The starting design is an 89-residue minibinder against the bacterial 16S rRNA methyltransferase RsmD. Its third helix lies across a helix and neighbouring loops of the target, while its second helix and the following loop meet a target strand.

Target sequence: MRIVAGEFRGRRLHSPRGLRIRPTTDRVREAVFNIIAAEVPGATVLDLFAGTGALGLEAISRGADRAVFVDRDATAVRLLHTNISLCGAEGRARVIHSSAEHALSKLEAERIVFELIFMDPPYGKGDLEKLLPQLHKVARNFATAVAEHHVKEILPSACGPWLRIKERVYGDTAVSFYLNSPVFENPEDMMSEQ

Starting design: PMEQLRRSGGNLFRTAMQIIIQIFFPPDDDDPGKDGERLAKLQRFNRKNEPKILKLHRLFEENGNKLTDEAEEVAQELFDDAEAMAAEN

In silico complex, binder last:
Amino acid sequence: MRIVAGEFRGRRLHSPRGLRIRPTTDRVREAVFNIIAAEVPGATVLDLFAGTGALGLEAISRGADRAVFVDRDATAVRLLHTNISLCGAEGRARVIHSSAEHALSKLEAERIVFELIFMDPPYGKGDLEKLLPQLHKVARNFATAVAEHHVKEILPSACGPWLRIKERVYGDTAVSFYLNSPVFENPEDMMSEQ
Amino acid sequence: PMEQLRRSGGNLFRTAMQIIIQIFFPPDDDDPGKDGERLAKLQRFNRKNEPKILKLHRLFEENGNKLTDEAEEVAQELFDDAEAMAAEN
Repeated sequence: MRIVAGEFRGRRLHSPRGLRIRPTTDRVREAVFNIIAAEVPGATVLDLFAGTGALGLEAISRGADRAVFVDRDATAVRLLHTNISLCGAEGRARVIHSSAEHALSKLEAERIVFELIFMDPPYGKGDLEKLLPQLHKVARNFATAVAEHHVKEILPSACGPWLRIKERVYGDTAVSFYLNSPVFENPEDMMSEQ
Repeated sequence: PMEQLRRSGGNLFRTAMQIIIQIFFPPDDDDPGKDGERLAKLQRFNRKNEPKILKLHRLFEENGNKLTDEAEEVAQELFDDAEAMAAEN
């Protein structure tokens, strides 16, 4: 698997051996980044099921400011550190070895917010529907969330503040794009208009 | 688009945002190569109009999810700007 574009273009990432980690294909990743291209420059990115880190590293390569990579699997975390080092991206990358839920709680407590969130969990476990209601806690207004899932998994058109913009299908893989339309009350923003 | 909002039986803020996305910035299954451009236009609209969008949300919350005259005016301004921005080159 290779980084498709940007600073790291052509860099080959170490890929998992065995059945525990399913990598996103270069083709699907290219298609996703063609859609979200305008959202990437300067973004703070969250990769909640990072695996090899291909999604978060592609974002950094295309101009994202930084990425937080989350994976619960110790083998994936070792691969993440290797691939981050191969790209020279250590200063723009943070790795959290935990479940997605624990990572969201930690990031919320730190008051870190993201413009771009990737979710590519193991298929068929219901992780996406469980996590979507929680993402707003670490998302900016109008953040984009990208959910990769099997075509047989039906995701909602809306979940809390998350509105599905579109879904695209690539073989047996579907990718759903959500926009955060959250209930934010920021008195300073409202007062600055007056 | 205002008629659709008036007929809504659900959350009016969510409905207003869905109307904006689906009517003015819809996906085009016949031309998926334009998906990036459409998302970029939608996000430019959102950033330009964030204060009005937040005001609309506040109006619905403060008035019990009712389409008051003030909320209707703000929603119409948003729909007008969405239509104008969707028509840009």

All structures and binding outcomes here are computed, so experiments might show something different. Target residues are identified as such, and all others belong to the binder.

## Mutant 1: D28N/E50Y

Loop residue Asp28 grazes target Arg168. Glu50, in helix 3, hydrogen-bonds to target Asn141 and rests against target Phe142. Does the modelled binder attach better after D28N/E50Y?

Prediction: No, it attaches far less well. No reliable pose emerges. Tyrosine may be too bulky to keep the hydrogen bond, but neither mutation is tested alone.

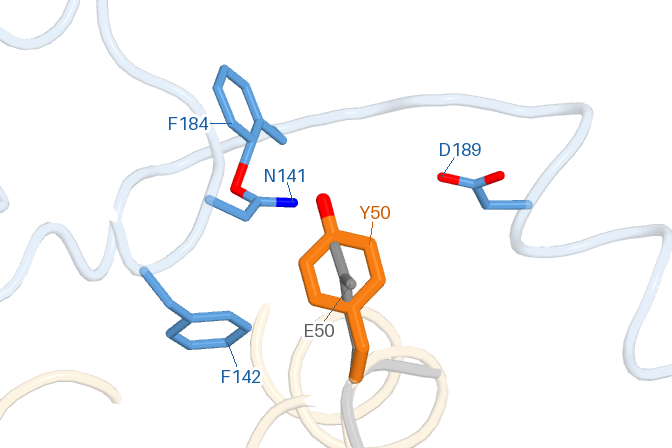
E50Y overlaid on the earlier pose, with the old side chain gray, the new one orange and target residues, including Asn141 and Phe142, blue. In every panel, a dashed line is a polar contact in that particular model; some don't hold up in repeat predictions, and the text doesn't count them.

## Mutant 2: A40L

Ala40, in helix 3, just brushes target Ala38. How would you characterise the predicted outcome of A40L?

Prediction: Greatly impaired binding. The binder cannot be placed with confidence, perhaps because there is no room for leucine beside the target helix.

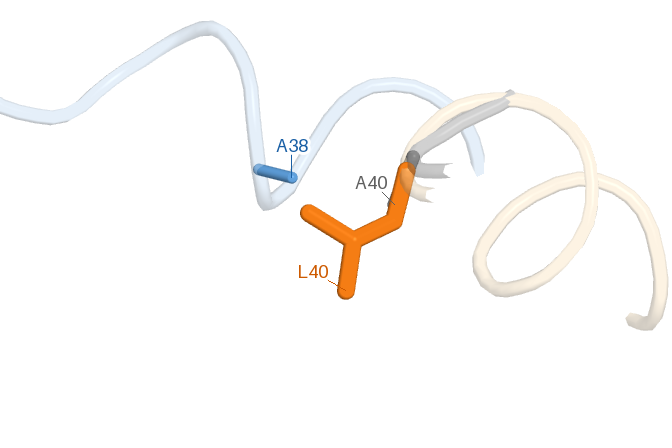
A40L overlaid on the earlier pose, beside target Ala38.

## Mutant 3: Q43S/R58N

In helix 3, Gln43 lies against target Glu39 and hydrogen-bonds to it and to the backbone of target Phe142. Arg58 has no lasting contact. Do you expect tighter or looser binding after Q43S/R58N?

Prediction: Much looser. The pose becomes uncertain. Serine is probably too short to bridge glutamine's partners, though R58N may contribute.

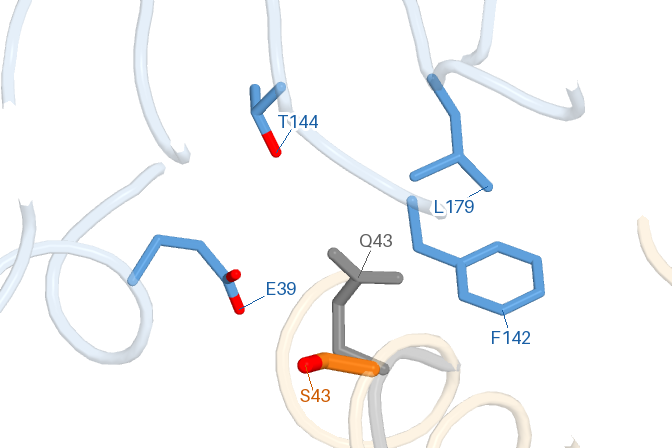
Q43S overlaid on the earlier pose, near target Glu39 and Phe142.

## Mutant 4: N11D/E73A

Neither Asn11, in a loop, nor Glu73, in helix 4, touches the target consistently. Would you expect N11D/E73A to give a stronger or weaker binder?

Prediction: Stronger. Both mutations are carried forward. Neither new residue makes steady contact, although Arg58 now leans on target Phe184. The contacts do not explain how the mutations help.

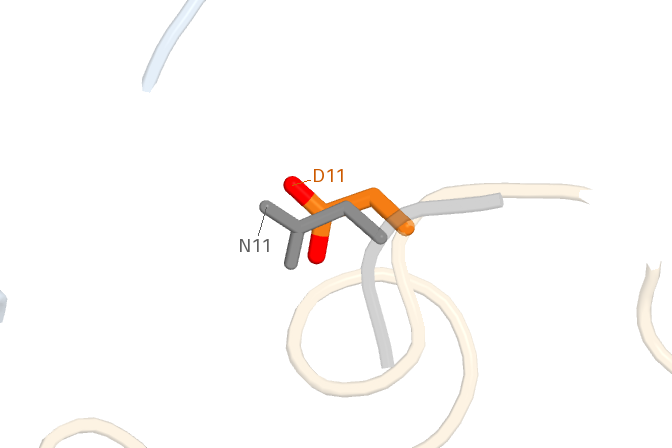
N11D, with no target residue near enough to draw.

## Mutant 5: E50F/L54A

Glu50 engages target Asn141 and Phe142, while Leu54, one helical turn along, sits against target Pro182 and Val183. Is E50F/L54A predicted to bind more or less avidly than the best design so far?

Prediction: Far less avidly. No convincing pose remains. Phenylalanine cannot supply glutamate's hydrogen bond, and alanine offers less nonpolar surface than leucine, so either could be responsible.

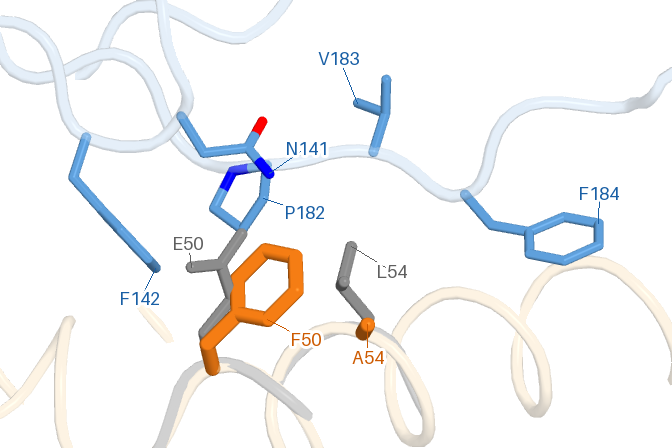
E50F/L54A overlaid on the earlier pose, near target Asn141, Phe142, Pro182 and Val183.

## Mutant 6: Q43Y/H57K

Gln43 bridges target Glu39 and Phe142. His57, in helix 3, touches target Val183 and Phe184 and hydrogen-bonds to the latter's backbone. Does Q43Y/H57K gain or lose predicted affinity?

Prediction: It loses a great deal. Tyr43 touches target Glu39 without glutamine's hydrogen bonds, and Lys57 shifts to target Pro182. Glu61 reaches target Phe184, but Ile21 leaves target Leu163. The missing hydrogen bonds are a plausible cause.

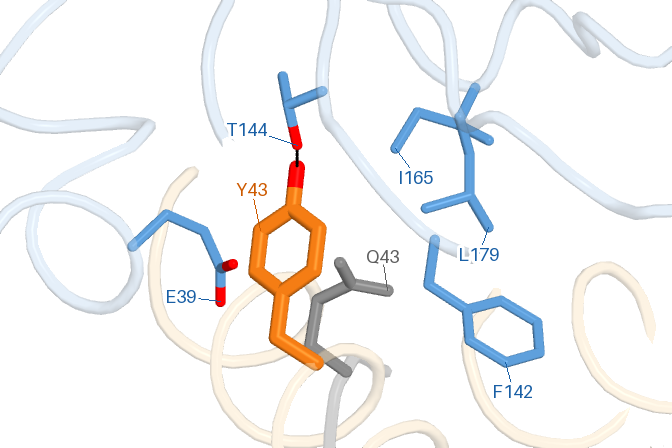
Q43Y near target Glu39, Phe142 and Thr144.

## Mutant 7: D29L/L54V

Loop residue Asp29 forms a salt bridge with target Arg168, and Leu54 covers target Pro182 and Val183. Does the modelled binder attach better after D29L/L54V?

Prediction: No, far less well. Its placement is unreliable. Leucine cannot form the salt bridge, and valine is shorter and less suited to a helix than the leucine it replaces. Both changes may hurt.

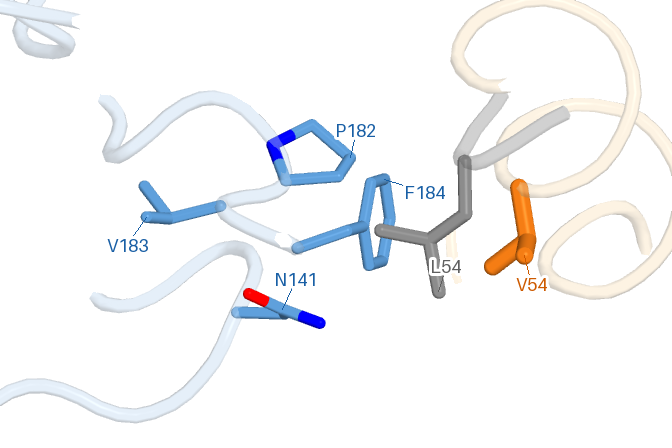
L54V near target Pro182, Val183 and Phe184.

## Mutant 8: R14F/Q43M

Arg14, in helix 2, contacts target Ala158 and Leu163 and hydrogen-bonds to the backbone of target Gly160. Gln43 links target Glu39 and Phe142. What binding outcome do you expect from R14F/Q43M?

Prediction: Severely impaired binding. No dependable pose is found, possibly because neither nonpolar replacement can donate the original hydrogen bonds.

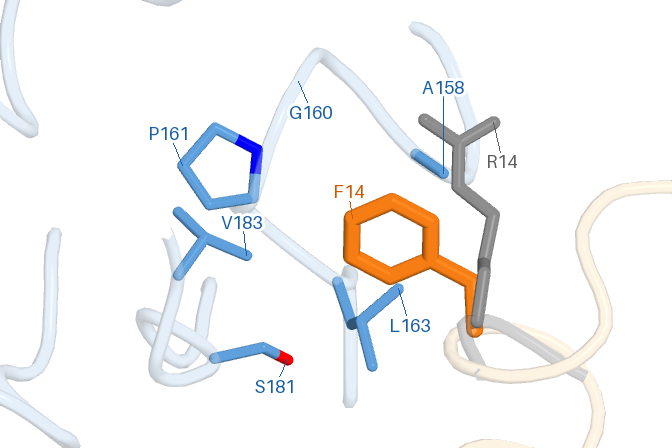
R14F near target Ala158, Gly160 and Leu163.

## Mutant 9: L54W

Leu54 nestles against target Pro182 and Val183. Is computed binding tighter or looser after L54W?

Prediction: Much looser. Trp54 meets target Phe184 and Met190 instead. Target Phe184 loses its backbone hydrogen bond with His57 and its contact with Arg58. The large ring seems to disturb a fit that suits leucine.

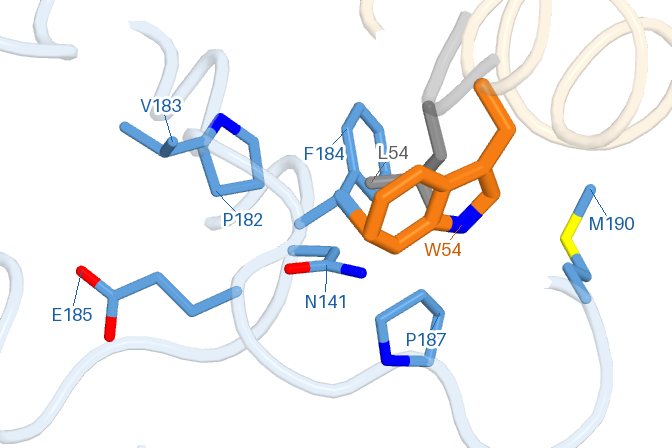
L54W near target Pro182, Val183, Phe184 and Met190.

## Mutant 10: L54F/R58N

Leu54 contacts target Pro182 and Val183, and Arg58 lies along target Phe184. Would you expect L54F/R58N to give a stronger or weaker binder?

Prediction: Far weaker. The pose is unresolved, and R58N may share the blame. Still, designs with smaller and larger residues at position 54 all fare badly, suggesting a leucine-sized space.

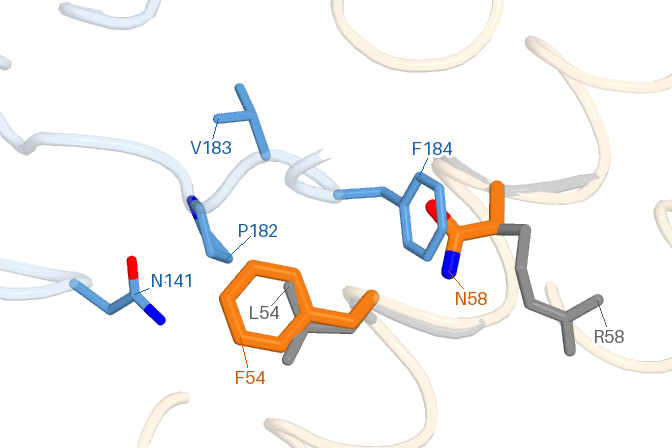
L54F/R58N overlaid on the earlier pose, near target Pro182, Val183 and Phe184.

## Mutant 11: R14Q/H57L

Arg14 reaches target Ala158, Gly160 and Leu163, while His57 meets target Val183 and Phe184. Each hydrogen-bonds to the target backbone. Is R14Q/H57L predicted to bind more or less avidly than the best design so far?

Prediction: More avidly. Both mutations are carried forward. Gln14 keeps the hydrogen bond to target Gly160 and the contact with target Leu163. Leu57 gives up histidine's hydrogen bond but spans target Pro182, Val183 and Phe184. Ile21 also gains target Leu179, and Glu61 gains target Phe184. Leucine probably suits this nonpolar loop, though the credit cannot be divided between the mutations.

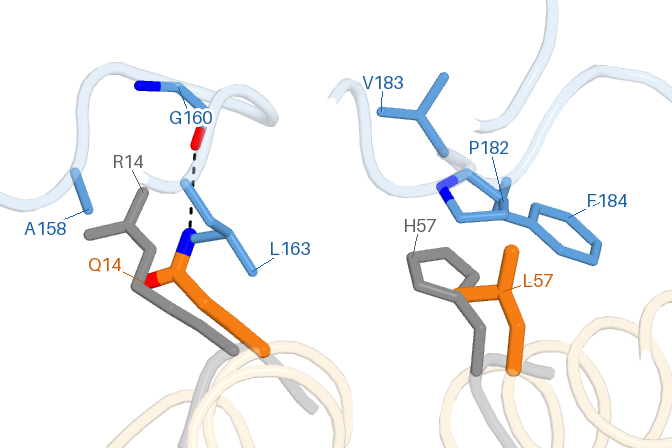
R14Q/H57L with target Gly160, Leu163, Pro182, Val183 and Phe184.

## Mutant 12: P32E/E50L

Pro32, early in helix 3, skims target Arg168, and Glu50 holds target Asn141 and Phe142. Does P32E/E50L gain or lose predicted affinity?

Prediction: It loses heavily. No trustworthy pose appears. Every replacement of Glu50 accompanies a large loss, suggesting that its hydrogen bond matters, although each comes with a second mutation.

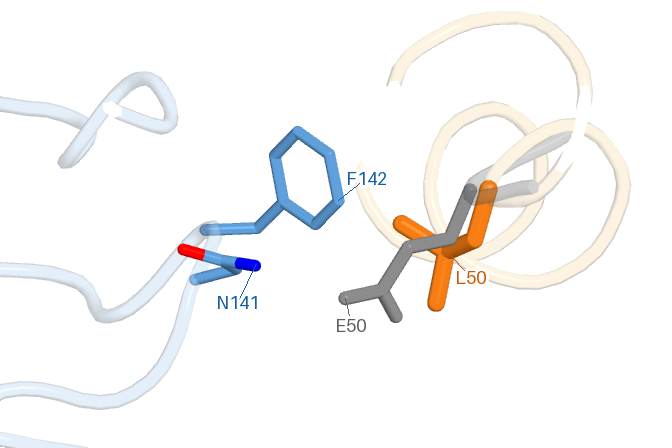
E50L overlaid on the earlier pose, beside target Asn141 and Phe142.

## Mutant 13: L57I

Leu57 stretches across target Pro182, Val183 and Phe184. Does the modelled binder attach better after L57I?

Prediction: No, it attaches less well. Ile57 retains only target Pro182, Glu61 leaves target Phe184, and packing shifts elsewhere. Isoleucine matches leucine in size but branches nearer the backbone, which likely limits its reach across the loop.

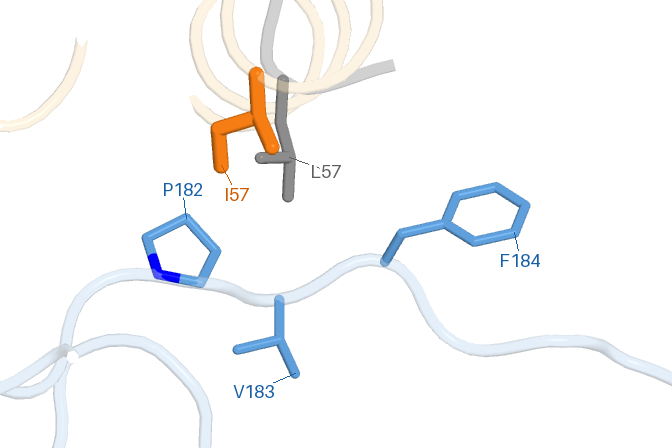
L57I beside target Pro182, Val183 and Phe184.

## Mutant 14: R7K

Arg7, in helix 1, has no persistent contact with the target. How would you characterise the predicted outcome of R7K?

Prediction: Essentially unchanged binding, so Arg7 stays. Lys7 makes no steady contact either, and a swap that preserves charge away from the interface probably matters little.

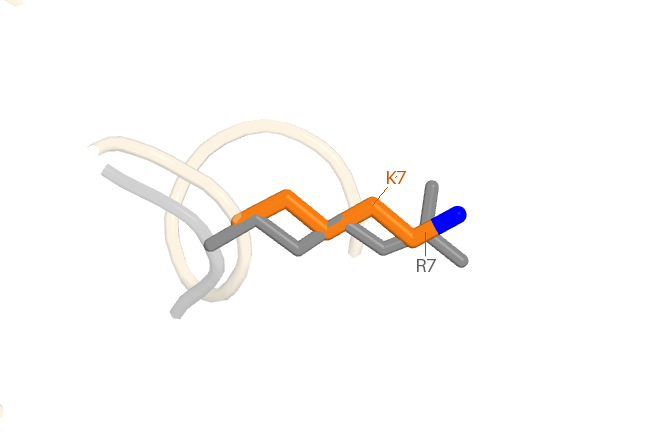
R7K, with no target residue close enough to show.

## Mutant 15: D28G

Asp28, in the loop before helix 3, only grazes target Arg168. Do you expect tighter or looser binding after D28G?

Prediction: Tighter, and the mutation is kept. Gly28 has no steady contact, but its neighbours change partners. Asp30 forms salt bridges with target Lys166 and Arg168, and Phe25 settles against target Ile165. Asp29 loses its salt bridge, while Pro27 and Asp35 stop packing against target Lys166. Glycine's flexibility may let the loop take a more favorable shape.

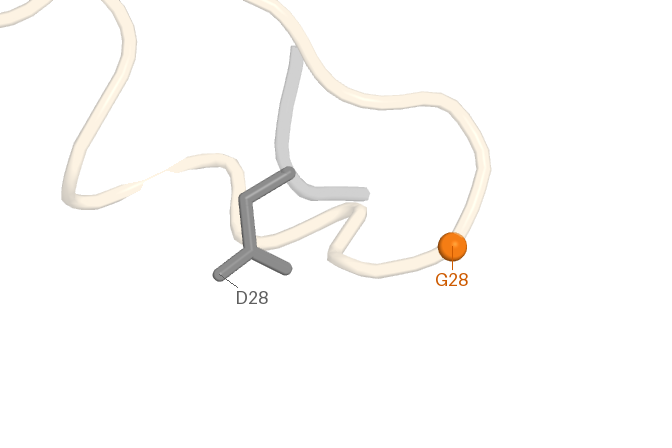
D28G, with the old binder overlaid on the new pose and no target residue near enough to draw.

## What the target favors

The best design overall carries N11D/R14Q/D28G/H57L/E73A. Its interface is confidently modelled, and it is predicted to bind far better than the starting design.

Final design: PMEQLRRSGGDLFQTAMQIIIQIFFPPGDDDPGKDGERLAKLQRFNRKNEPKILKLLRLFEENGNKLTDEAEAVAQELFDDAEAMAAEN

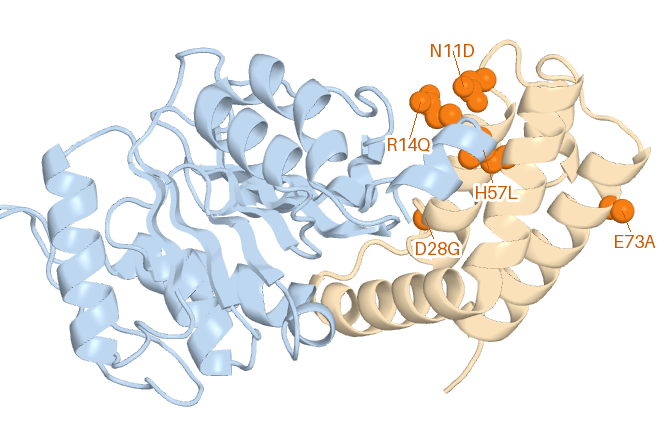
The final complex, with the target pale blue, the binder pale orange and side chains that differ from the start as orange spheres.

The predictions favor nonpolar side chains of well-matched shape. Leucines at binder positions 54 and 57 cover the target loop from Pro182 to Phe184. Leu39 meets target Ile35 and Ile36, while Met17, Ile21, Phe25 and Leu42 cover the target patch of Leu163, Ile165 and Leu179.

They also favor polar side chains long enough to reach their hydrogen-bonding partners: Gln14 for the backbone of target Gly160, Glu50 for target Asn141, and Gln43 for target Glu39, Thr144 and the Phe142 backbone. Acidic Asp30 and Asp35 complement the target's basic Lys166 and Arg168, apparently helped by glycine at binder position 28.

The predictions argue against leucine at binder position 40, tryptophan at 54 and isoleucine at 57. Less certainly, because those mutations come in pairs, they discourage other replacements of Leu54 and any loss of the hydrogen bonds at positions 43 and 50.